Side-chain changes in a nanobody directed at ribosomal protein bL21

The target was the bacterial large ribosomal subunit protein bL21: MYAIVETGGMQFKVFPRHIIRVPKLDVEEGKRINLEKVLLLQDGKKTLIGSPEVKGAKVIAEVLSHGKEGKVVVFKMKKRKNYRRKRGHRQSYTDLLIKEVLGPKKT

The starting binder was a nanobody, numbered sequentially along its chain: QVQLQESGGGLVQAGGSLRLSCAASGNLGSNNYMGWYRQAPGKEREFVAGILRDGRTSYADSVKGRFTISRDNAKNTVYLQMNSLKPEDTAVYYCAVDQSRYYGAVGEPIYWGQGTQVTVSS

The predicted pose of the binder on its target:
């Protein structure tokens, strides 16, 4: 069973027990969160496709840590010019341990 | 482009141990998530273990407590120490790496090795 979820403006393929790295979430390490923007869910036999989201589906994850990508070397020669891509060089991220992928309870 | 070479597979008796290695070559970058998967005949490929560059790990429930993943960041090599092997562990074991800025993102490539056979006899 896996799902496609949307978080931070990006889509991620998630499976139980996998670690994914997403744009930073404001949640403390060790806490559980729900990723409720489920766009697709595959349960091994059938595929639920959202319109745009699969209602009632969710993914439970645990926050492992937060961090930043540090590629500051590229700024040594570019001076202080501000454009959107340069502001993105200090990209913060959150590592999530996927605990459960849950489909809607349906009747 | 990244190339992965697995080694350390073979035939072993139940209860025995094997250590798999996977060396990554090419431009792996400073951010990557490496792992091991396995595929038994007639079954789908399944996750075994994964490790972040900072050493944090995750394991499938079926191997937790028996297998240990580790990595040597200087050599871009990931290892799988497999203890207390069972016939059910018989599979082709694949090394994989995700070097995307965000791990698991749709549309970003995951690189795979060719696989190494592990056979556990009773």
């Amino acid at each position: 069973m896996y799902a496609i979820v949307e978080t931070g403006g990006m889509q991620f393929k998630v499976f139980p027990r996998h670690i994914i790295r997403v744009p930073k979430l404001d949640v403390e390490e060790g806490k559980r969160i729900n990723l409720e923007k489920v766009l697709l869910l595959q349960d091994g036999k059938k595929t639920l496709i959202g319109s745009p989201e699969v209602k009632g589906a969710k993914v439970i994850a645990e926050v492992l840590s937060h961090g930043k990508e540090g590629k500051v070397v590229v700024f040594k020669m570019k001076k202080r010019k501000n454009y959107r891509r340069k502001r993105g060089h200090r990209q913060s991220y959150t590592d999530l341990l996927i605990k459960e992928v849950l489909g809607p309870k349906k009747t | 482009q990244v190339q992965l070479q697995e080694s350390g597979g073979g035939l072993v008796q139940a209860g025995g141990s094997l250590r798999l290695s996977c060396a990554a070559s090419g431009n792996l970058g400073s951010n990557n998530y490496m792992g091991w998967y396995r595929q038994a005949p007639g079954k789908e490929r399944e996750f075994v273990a994964g490790i972040l560059r900072d050493g944090r790990t995750s394991y499938a429930d079926s191997v937790k407590g028996r297998f240990t993943i580790s990595r040597d960041n200087a050599k871009n090599t990931v290892y799988l120490q497999m203890n207390s092997l069972k016939p059910e562990d018989t599979a082709v074991y694949y090394c994989a790496v995700d070097q995307s800025r965000y791990y698991g993102a749709v549309g970003e490539p995951i690189y795979w090795g060719q696989g190494t056979q592990v056979t556990v006899s009773s």

All structures and changes in binding described here were computed, not measured.

In the presence of p.Tyr33Gln + p.Ser58Leu, the first step, predicted binding appeared greatly diminished. The binder's Tyr33 (CDR1) and Ser58 (CDR2) had both rested against target Ile19, and Ser58 had hydrogen bonded to the backbone of target Arg17. The variant could not be placed reliably on the target. Losing the aromatic ring, or exchanging a small hydrogen-bonding side chain for a bulky leucine, could have been responsible.

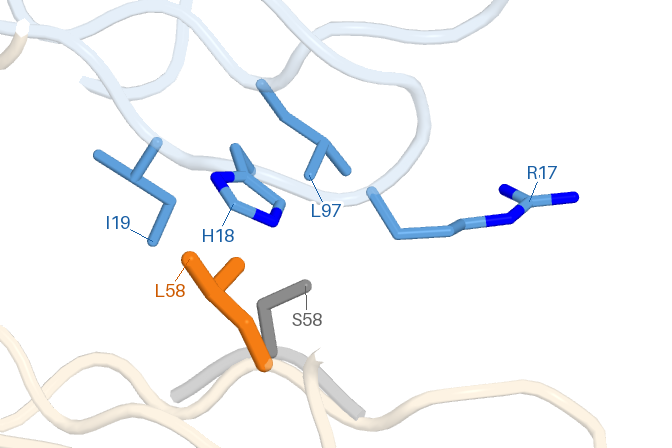
The p.Ser58Leu mutation is laid onto the earlier design's pose, with the old side chain gray, the new one orange, and target Arg17, His18, Ile19 and Leu97 blue. Here and below, any dashes link polar atoms that lie close in one sampled model; some don't hold up in repeat predictions, and the text doesn't count them.

The p.Arg101His + p.Tyr103Ser variant was predicted to be far less able to bind than the starting design. In CDR3, Arg101 had lain against target Glu69 and Gln91. Tyr103 had packed on target Ile20 and Arg21, forming hydrogen bonds to the latter that included a backbone pairing. No dependable complex emerged, perhaps because the shorter side chains could not cover the same surface.

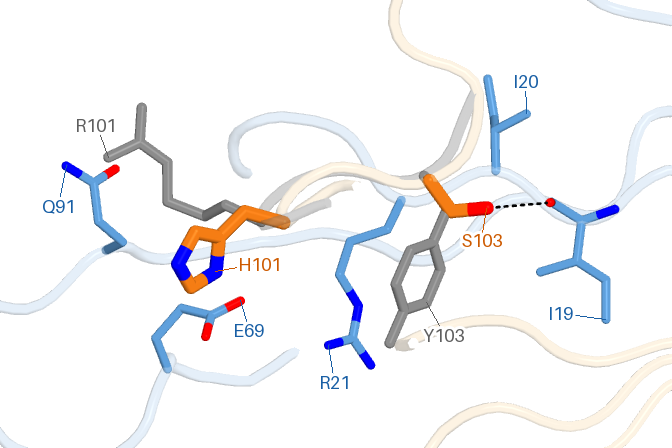
The p.Arg101His + p.Tyr103Ser mutations are shown with target Ile20, Arg21, Glu69 and Gln91.

Computationally, the binder carrying p.Arg56Glu + p.Arg101Glu bound very unfavorably compared with the starting design. Arg56, in CDR2, had formed a hydrogen bond with target Ser65 and a salt bridge with target Asp95, while Arg101 had adjoined target Glu69. The variant's pose was uncertain, but both mutations would bring negative charge toward acidic residues, making repulsion a plausible cause.

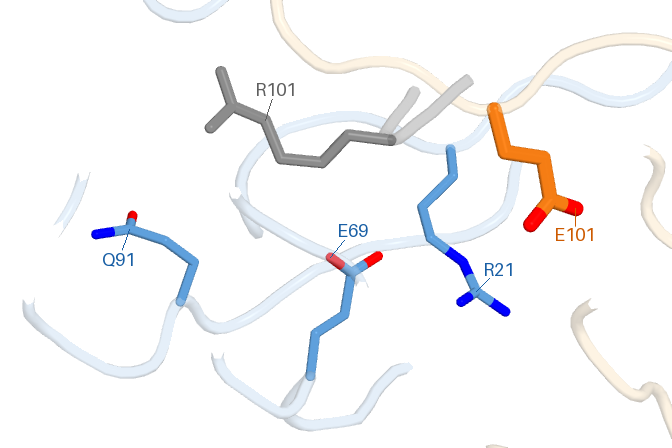
The p.Arg101Glu mutation is shown with target Arg21, Glu69 and Gln91.

Per the model, p.Thr57Ala + p.Tyr59Lys probably boosted affinity, and this variant became the best design so far. Both CDR2 positions were peripheral. Before and after mutation, residue 57 only grazed target Ile19 and residue 59 only grazed target Arg17, so the contacts did not explain the gain.

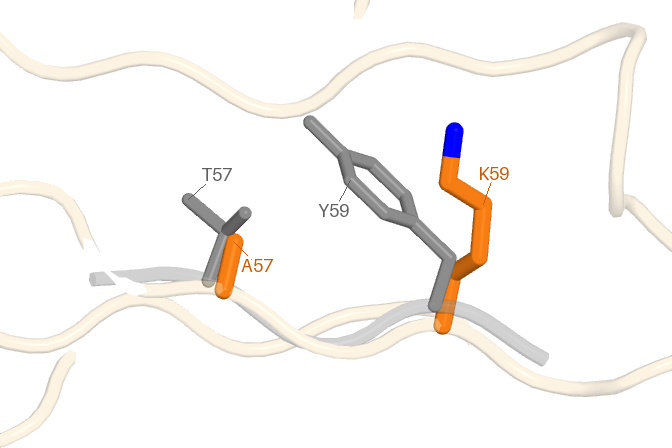
The p.Thr57Ala + p.Tyr59Lys mutations are shown, with no target residue close enough to be drawn.

With p.Tyr102Ile + p.Gly104Tyr introduced into that design, predicted affinity fell steeply. Tyr102, in CDR3, had nestled among target Met10, Phe12, Arg21, Val22, Pro23 and Tyr93, while Gly104 had hydrogen bonded to target Lys13, backbone to backbone. The variant found no convincing pose. Isoleucine may have filled the largely nonpolar site poorly, or a ring in place of glycine may have crowded the backbone pairing.

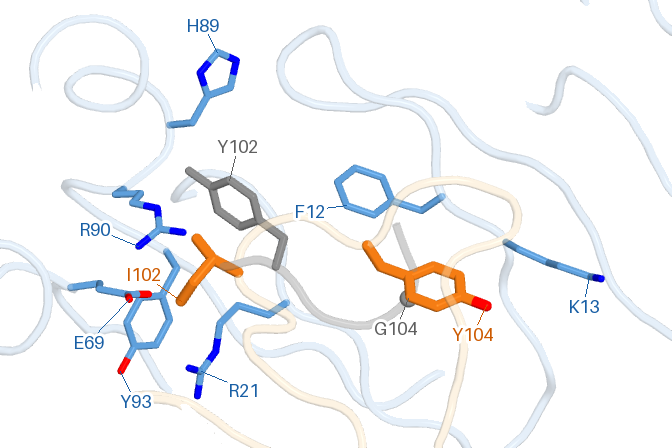
The p.Tyr102Ile + p.Gly104Tyr mutations are shown with target Phe12, Lys13, Arg21 and Tyr93.

The next step, p.Lys59His + p.Tyr102Phe, raised predicted affinity, and both mutations were carried forward. Where Lys59 had scarcely reached target Arg17, His59 hydrogen bonded to it through the binder's backbone. Phe102 kept the tyrosine's packing partners and, in this model, also met target Gln91. Shedding a hydroxyl may have suited the nonpolar surroundings, and removing a positive charge near Arg17 may also have helped.

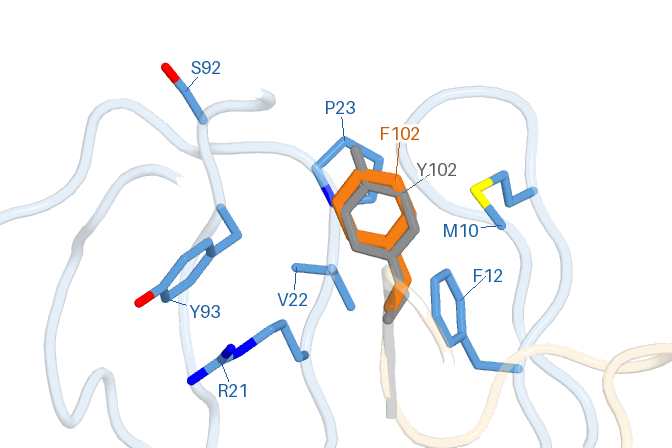
The p.Tyr102Phe mutation is shown with target Met10, Phe12, Arg21, Val22, Pro23 and Tyr93.

In the presence of p.Arg101Ser + p.Ala105Val, modelled binding appeared much weaker than for the best design so far. Arg101 had reached target Glu69 and Gln91, and Ala105, also in CDR3, had sat against target Phe12. The resulting complex was too uncertain to interpret. Serine lacked arginine's reach and charge, and branched valine may have been too large for the alanine's place.

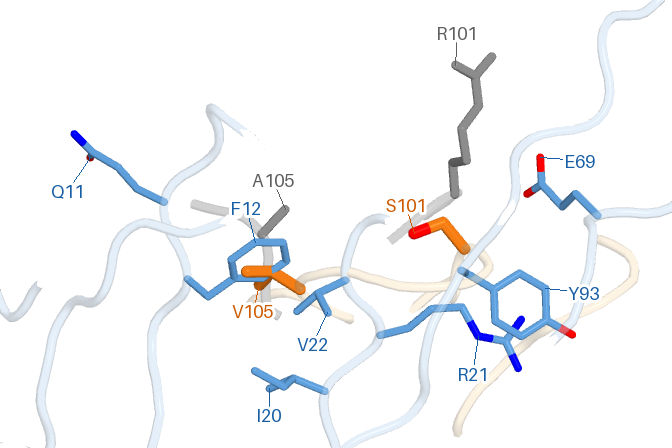
The p.Arg101Ser + p.Ala105Val mutations are laid onto the earlier design's pose, with target Phe12, Arg21 and Glu69.

The p.Arg101Trp + p.Phe102Ser variant was expected to leave the binder far less able to bind. It placed an uncharged ring at the position facing target Glu69 and removed the ring from the site around target Met10, Phe12 and Pro23. No reliable pose was obtained. Aromatic bulk at position 101 apparently could not make up for its loss next door, though either mutation might have been harmful alone.

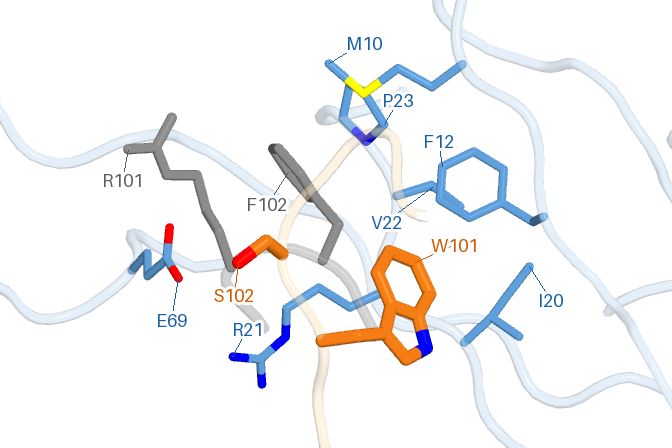
The p.Arg101Trp + p.Phe102Ser mutations are shown with target Met10, Phe12, Pro23 and Glu69.

Computationally, the binder carrying p.Asn31Gln + p.Arg56Ile bound favorably compared with the best design so far, and replaced it. Asn31, in CDR1, had hydrogen bonded to target Arg21, which Gln31 only brushed. Arg56 had packed on target Leu64 and hydrogen bonded to its backbone and to Ser65, whereas Ile56 made only glancing contact with target Ile19 and Leu64. The binder's framework Phe47 also lost contact with target His18. These losses did not explain the gain, but they suggested that the original polar contacts were dispensable.

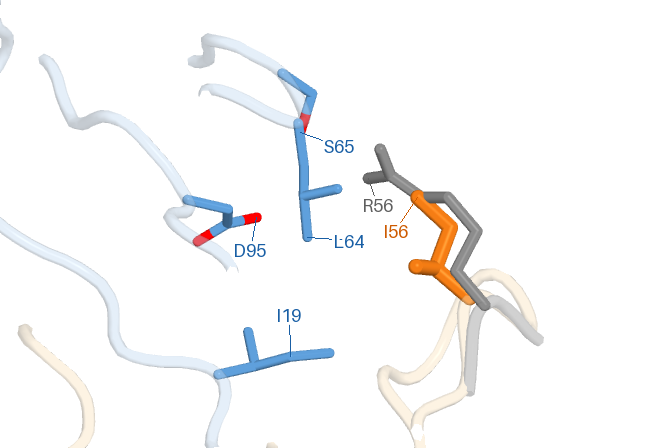
The p.Arg56Ile mutation is shown with target Ile19, Leu64, Ser65 and Asp95.

Per the model, p.Tyr103Leu + p.Gly104Gln probably lowered affinity greatly. Leu103 kept the packing on target Ile20 and Arg21 and the backbone pairing with Arg21, but lost the tyrosine's additional hydrogen bond to it. Gln104 preserved the pairing with target Lys13 and added contact with Ile20. Elsewhere, the binder's Asp61 gained a salt bridge with target Arg17, while framework Tyr37 and Phe47 lost contact with target Phe15. The lost hydrogen bond, or a shift to accommodate glutamine, may have outweighed the new contacts.

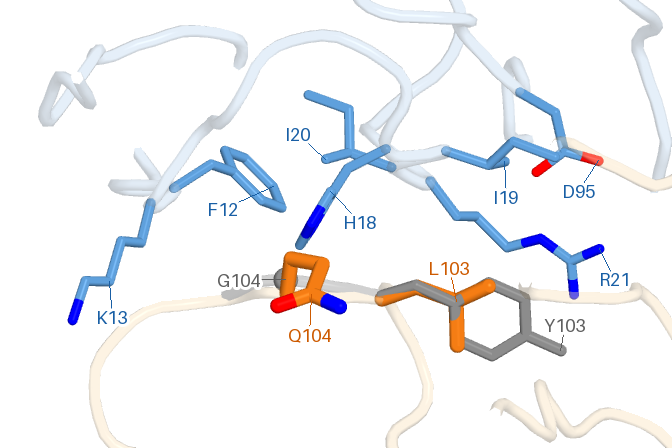
The p.Tyr103Leu + p.Gly104Gln mutations are shown with target Lys13, Ile19, Ile20 and Arg21.

With p.Phe102Tyr + p.Tyr103Pro introduced, predicted affinity fell. Tyr102 gained a hydrogen bond to target Gln91 but no longer packed on target Tyr93. Pro103 retained packing and backbone pairing with target Arg21, yet lost the other hydrogen bond to it and the contact with Ile20. The binder's Tyr33 also lost its hydrogen bond to the backbone of target Ile19. Preserving the backbone pairing was apparently not enough.

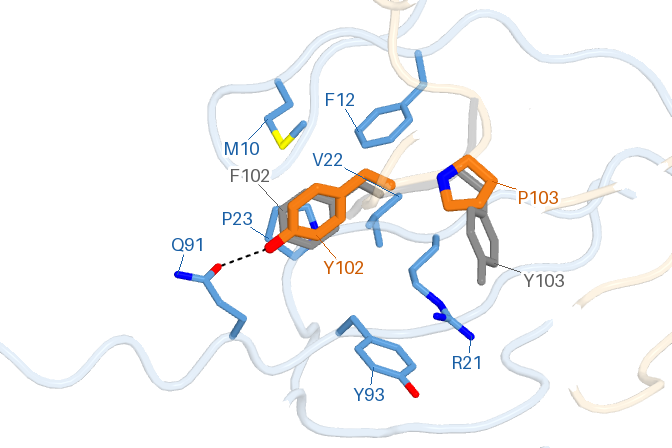
The p.Phe102Tyr + p.Tyr103Pro mutations are shown with target Phe12, Arg21, Gln91 and Tyr93.

For p.Arg101His + p.Phe102Leu, the prediction was a large drop in affinity. In the best design so far, Arg101 formed a salt bridge with target Glu69. His101 still touched Glu69 and hydrogen bonded to target Gln91, but the salt bridge was gone. Leu102 kept much of the phenylalanine's packing while losing target Phe12 and Tyr93, its aromatic partners. This suggested that charge at 101, a ring at 102, or both mattered.

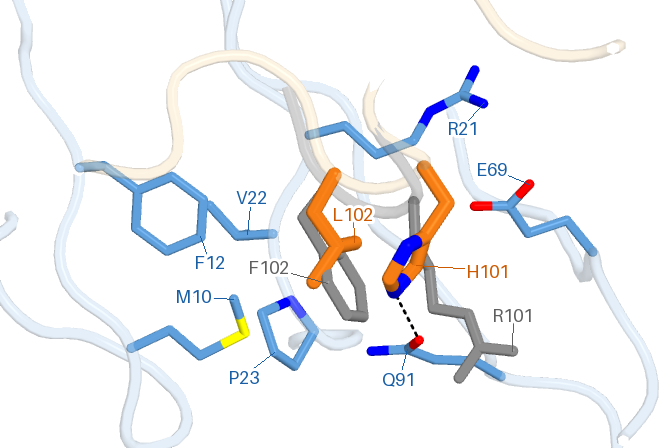
The p.Arg101His + p.Phe102Leu mutations are shown with target Met10, Phe12, Glu69 and Gln91.

In the presence of p.Ala105Ser + p.Val106Pro, computed binding appeared sharply diminished. Ala105 had touched target Phe12, and Val106, further along CDR3, had packed on target Ile4, Gln11 and Phe12 while pairing with the Gln11 backbone. The variant had no trustworthy pose. Proline lacks an amide hydrogen and may have disrupted that pairing, while serine would have put a polar group against an aromatic ring.

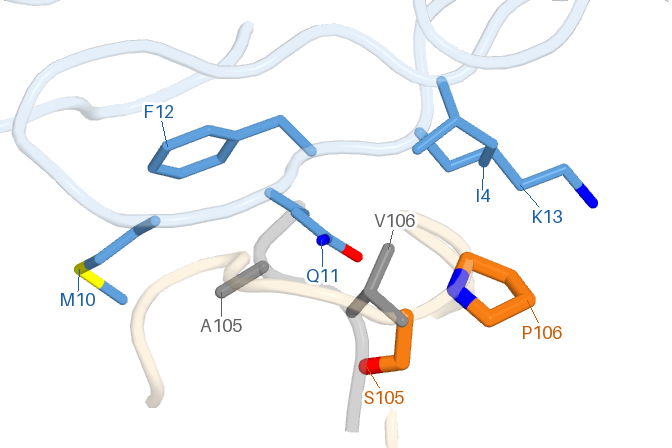
The p.Ala105Ser + p.Val106Pro mutations are laid onto the earlier design's pose, with target Ile4, Gln11 and Phe12.

The p.Ser58Gly + p.Phe102Gln variant was predicted to be much less able to bind, and its position on the target was unresolved. Glycine removed the side chain that had lain by target Ile19 and the Arg17 backbone. Glutamine offered a polar amide where phenylalanine had packed among target Met10, Phe12, Val22 and Pro23. Either change could have loosened the interface.

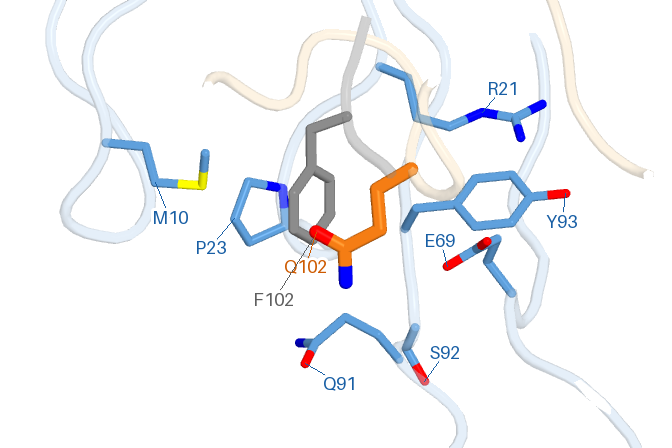
The p.Phe102Gln mutation is laid onto the earlier design's pose, with target Met10, Arg21, Pro23 and Tyr93.

Computationally, the binder carrying p.Ser58Val + p.Phe102Tyr bound unfavorably compared with the best design so far. Val58 still packed on target Ile19 but lost the hydrogen bond to the Arg17 backbone, and Tyr102 kept all the phenylalanine's partners. The binder's Asp61 gained a salt bridge with target Arg17, while its Tyr37 lost target Phe15. The decline may have reflected the hydroxyl removed at 58 or the one restored at 102.

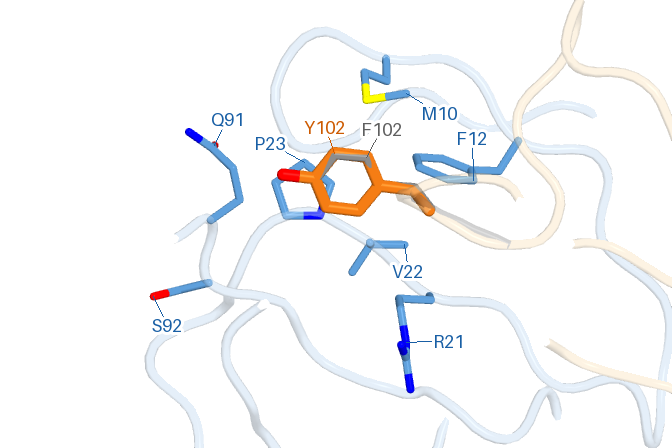
The p.Phe102Tyr mutation is shown with target Met10, Phe12, Arg21, Val22 and Pro23.

Per the model, p.Tyr33Asn + p.Tyr103His probably lowered affinity by a wide margin. Asn33 kept the hydrogen bond to the backbone of target Ile19 but lost the tyrosine's packing on His18 and Ile19. His103 still packed on and paired with target Arg21, but gave up the additional hydrogen bond and the contact with Ile20. The smaller side chains seemed to cover this target strand too sparsely, even though the binder's Gln31 gained a hydrogen bond to Arg21.

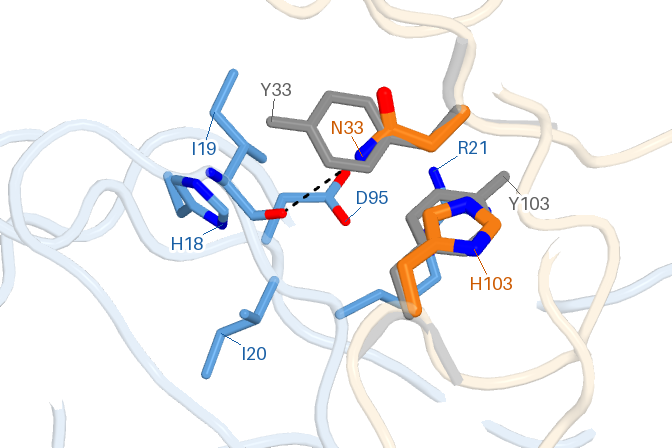
The p.Tyr33Asn + p.Tyr103His mutations are shown with target His18, Ile19, Ile20 and Arg21.

With p.Ser58Ile + p.Tyr103Leu introduced, predicted affinity fell substantially. Ile58 extended its packing from target Ile19 to Leu64 and Leu97 but lost the hydrogen bond to the Arg17 backbone. Leu103 added contact with Ile19 and kept only the backbone pairing among its hydrogen bonds to target Arg21. The binder's Asp54 gained a salt bridge with Arg21, while its Tyr33 lost both its His18 contact and its Ile19 hydrogen bond. Extra nonpolar contact apparently did not compensate for these losses.

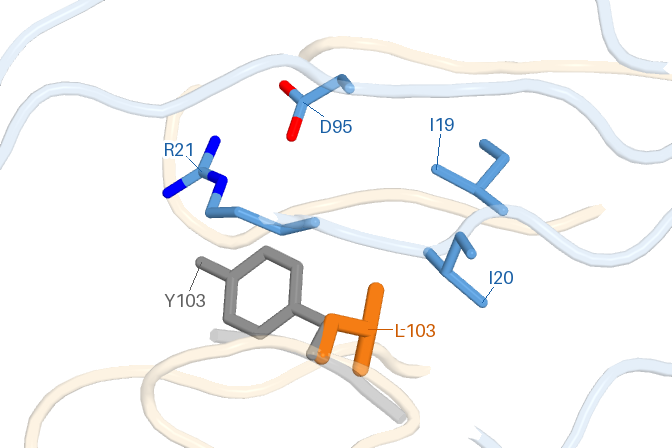
The p.Tyr103Leu mutation is shown with target Ile19, Ile20, Arg21 and Asp95.

The best design overall carried p.Asn31Gln + p.Arg56Ile + p.Thr57Ala + p.Tyr59His + p.Tyr102Phe. It was predicted to bind far better than the starting nanobody, with a confidently modelled interface. Its sequence was: QVQLQESGGGLVQAGGSLRLSCAASGNLGSQNYMGWYRQAPGKEREFVAGILRDGIASHADSVKGRFTISRDNAKNTVYLQMNSLKPEDTAVYYCAVDQSRFYGAVGEPIYWGQGTQVTVSS

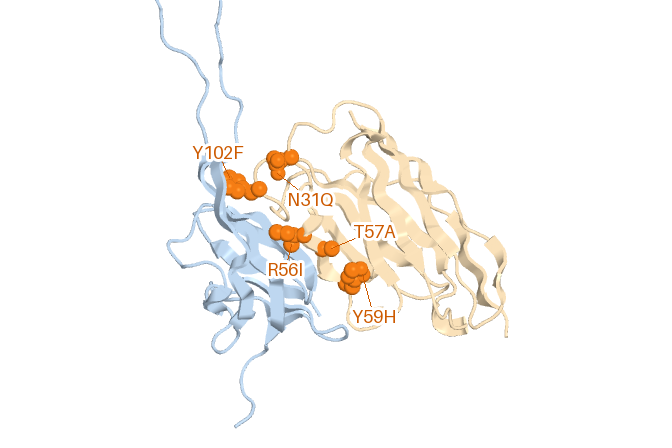
The whole final complex is shown with the target pale blue, the binder pale orange, and side chains that differ from the start as orange spheres.

Because mutations were always tested in pairs, preferences at individual positions remained inferences. The predictions favored a CDR3 that paired its backbone with the target's strands, joining binder residues 103, 104 and 106 to target Arg21, Lys13 and Gln11. Along that loop they favored a long, positive arginine at 101 facing target Glu69, an aromatic ring at 102 (apparently best as phenylalanine) among target Met10, Phe12, Pro23 and Tyr93, and tyrosine at 103 against target Ile20 and Arg21. Small residues at 104 and 105 and a nonpolar valine at 106 completed the fit.

Outside CDR3, the favored design gathered Tyr33, Leu52 and Ser58 around target Ile19, with Tyr33 and Ser58 hydrogen bonding to the target backbone, and set framework Tyr37 and Phe47 against target Phe15. Positions 31, 56, 57 and 59 offered the most room for change. The predictions argued against acidic residues facing target Glu69 or Asp95, loss of the rings at 33, 102 or 103, added bulk at 104 or 105, proline at 106, and trading the hydrogen bond of Ser58 for nonpolar packing.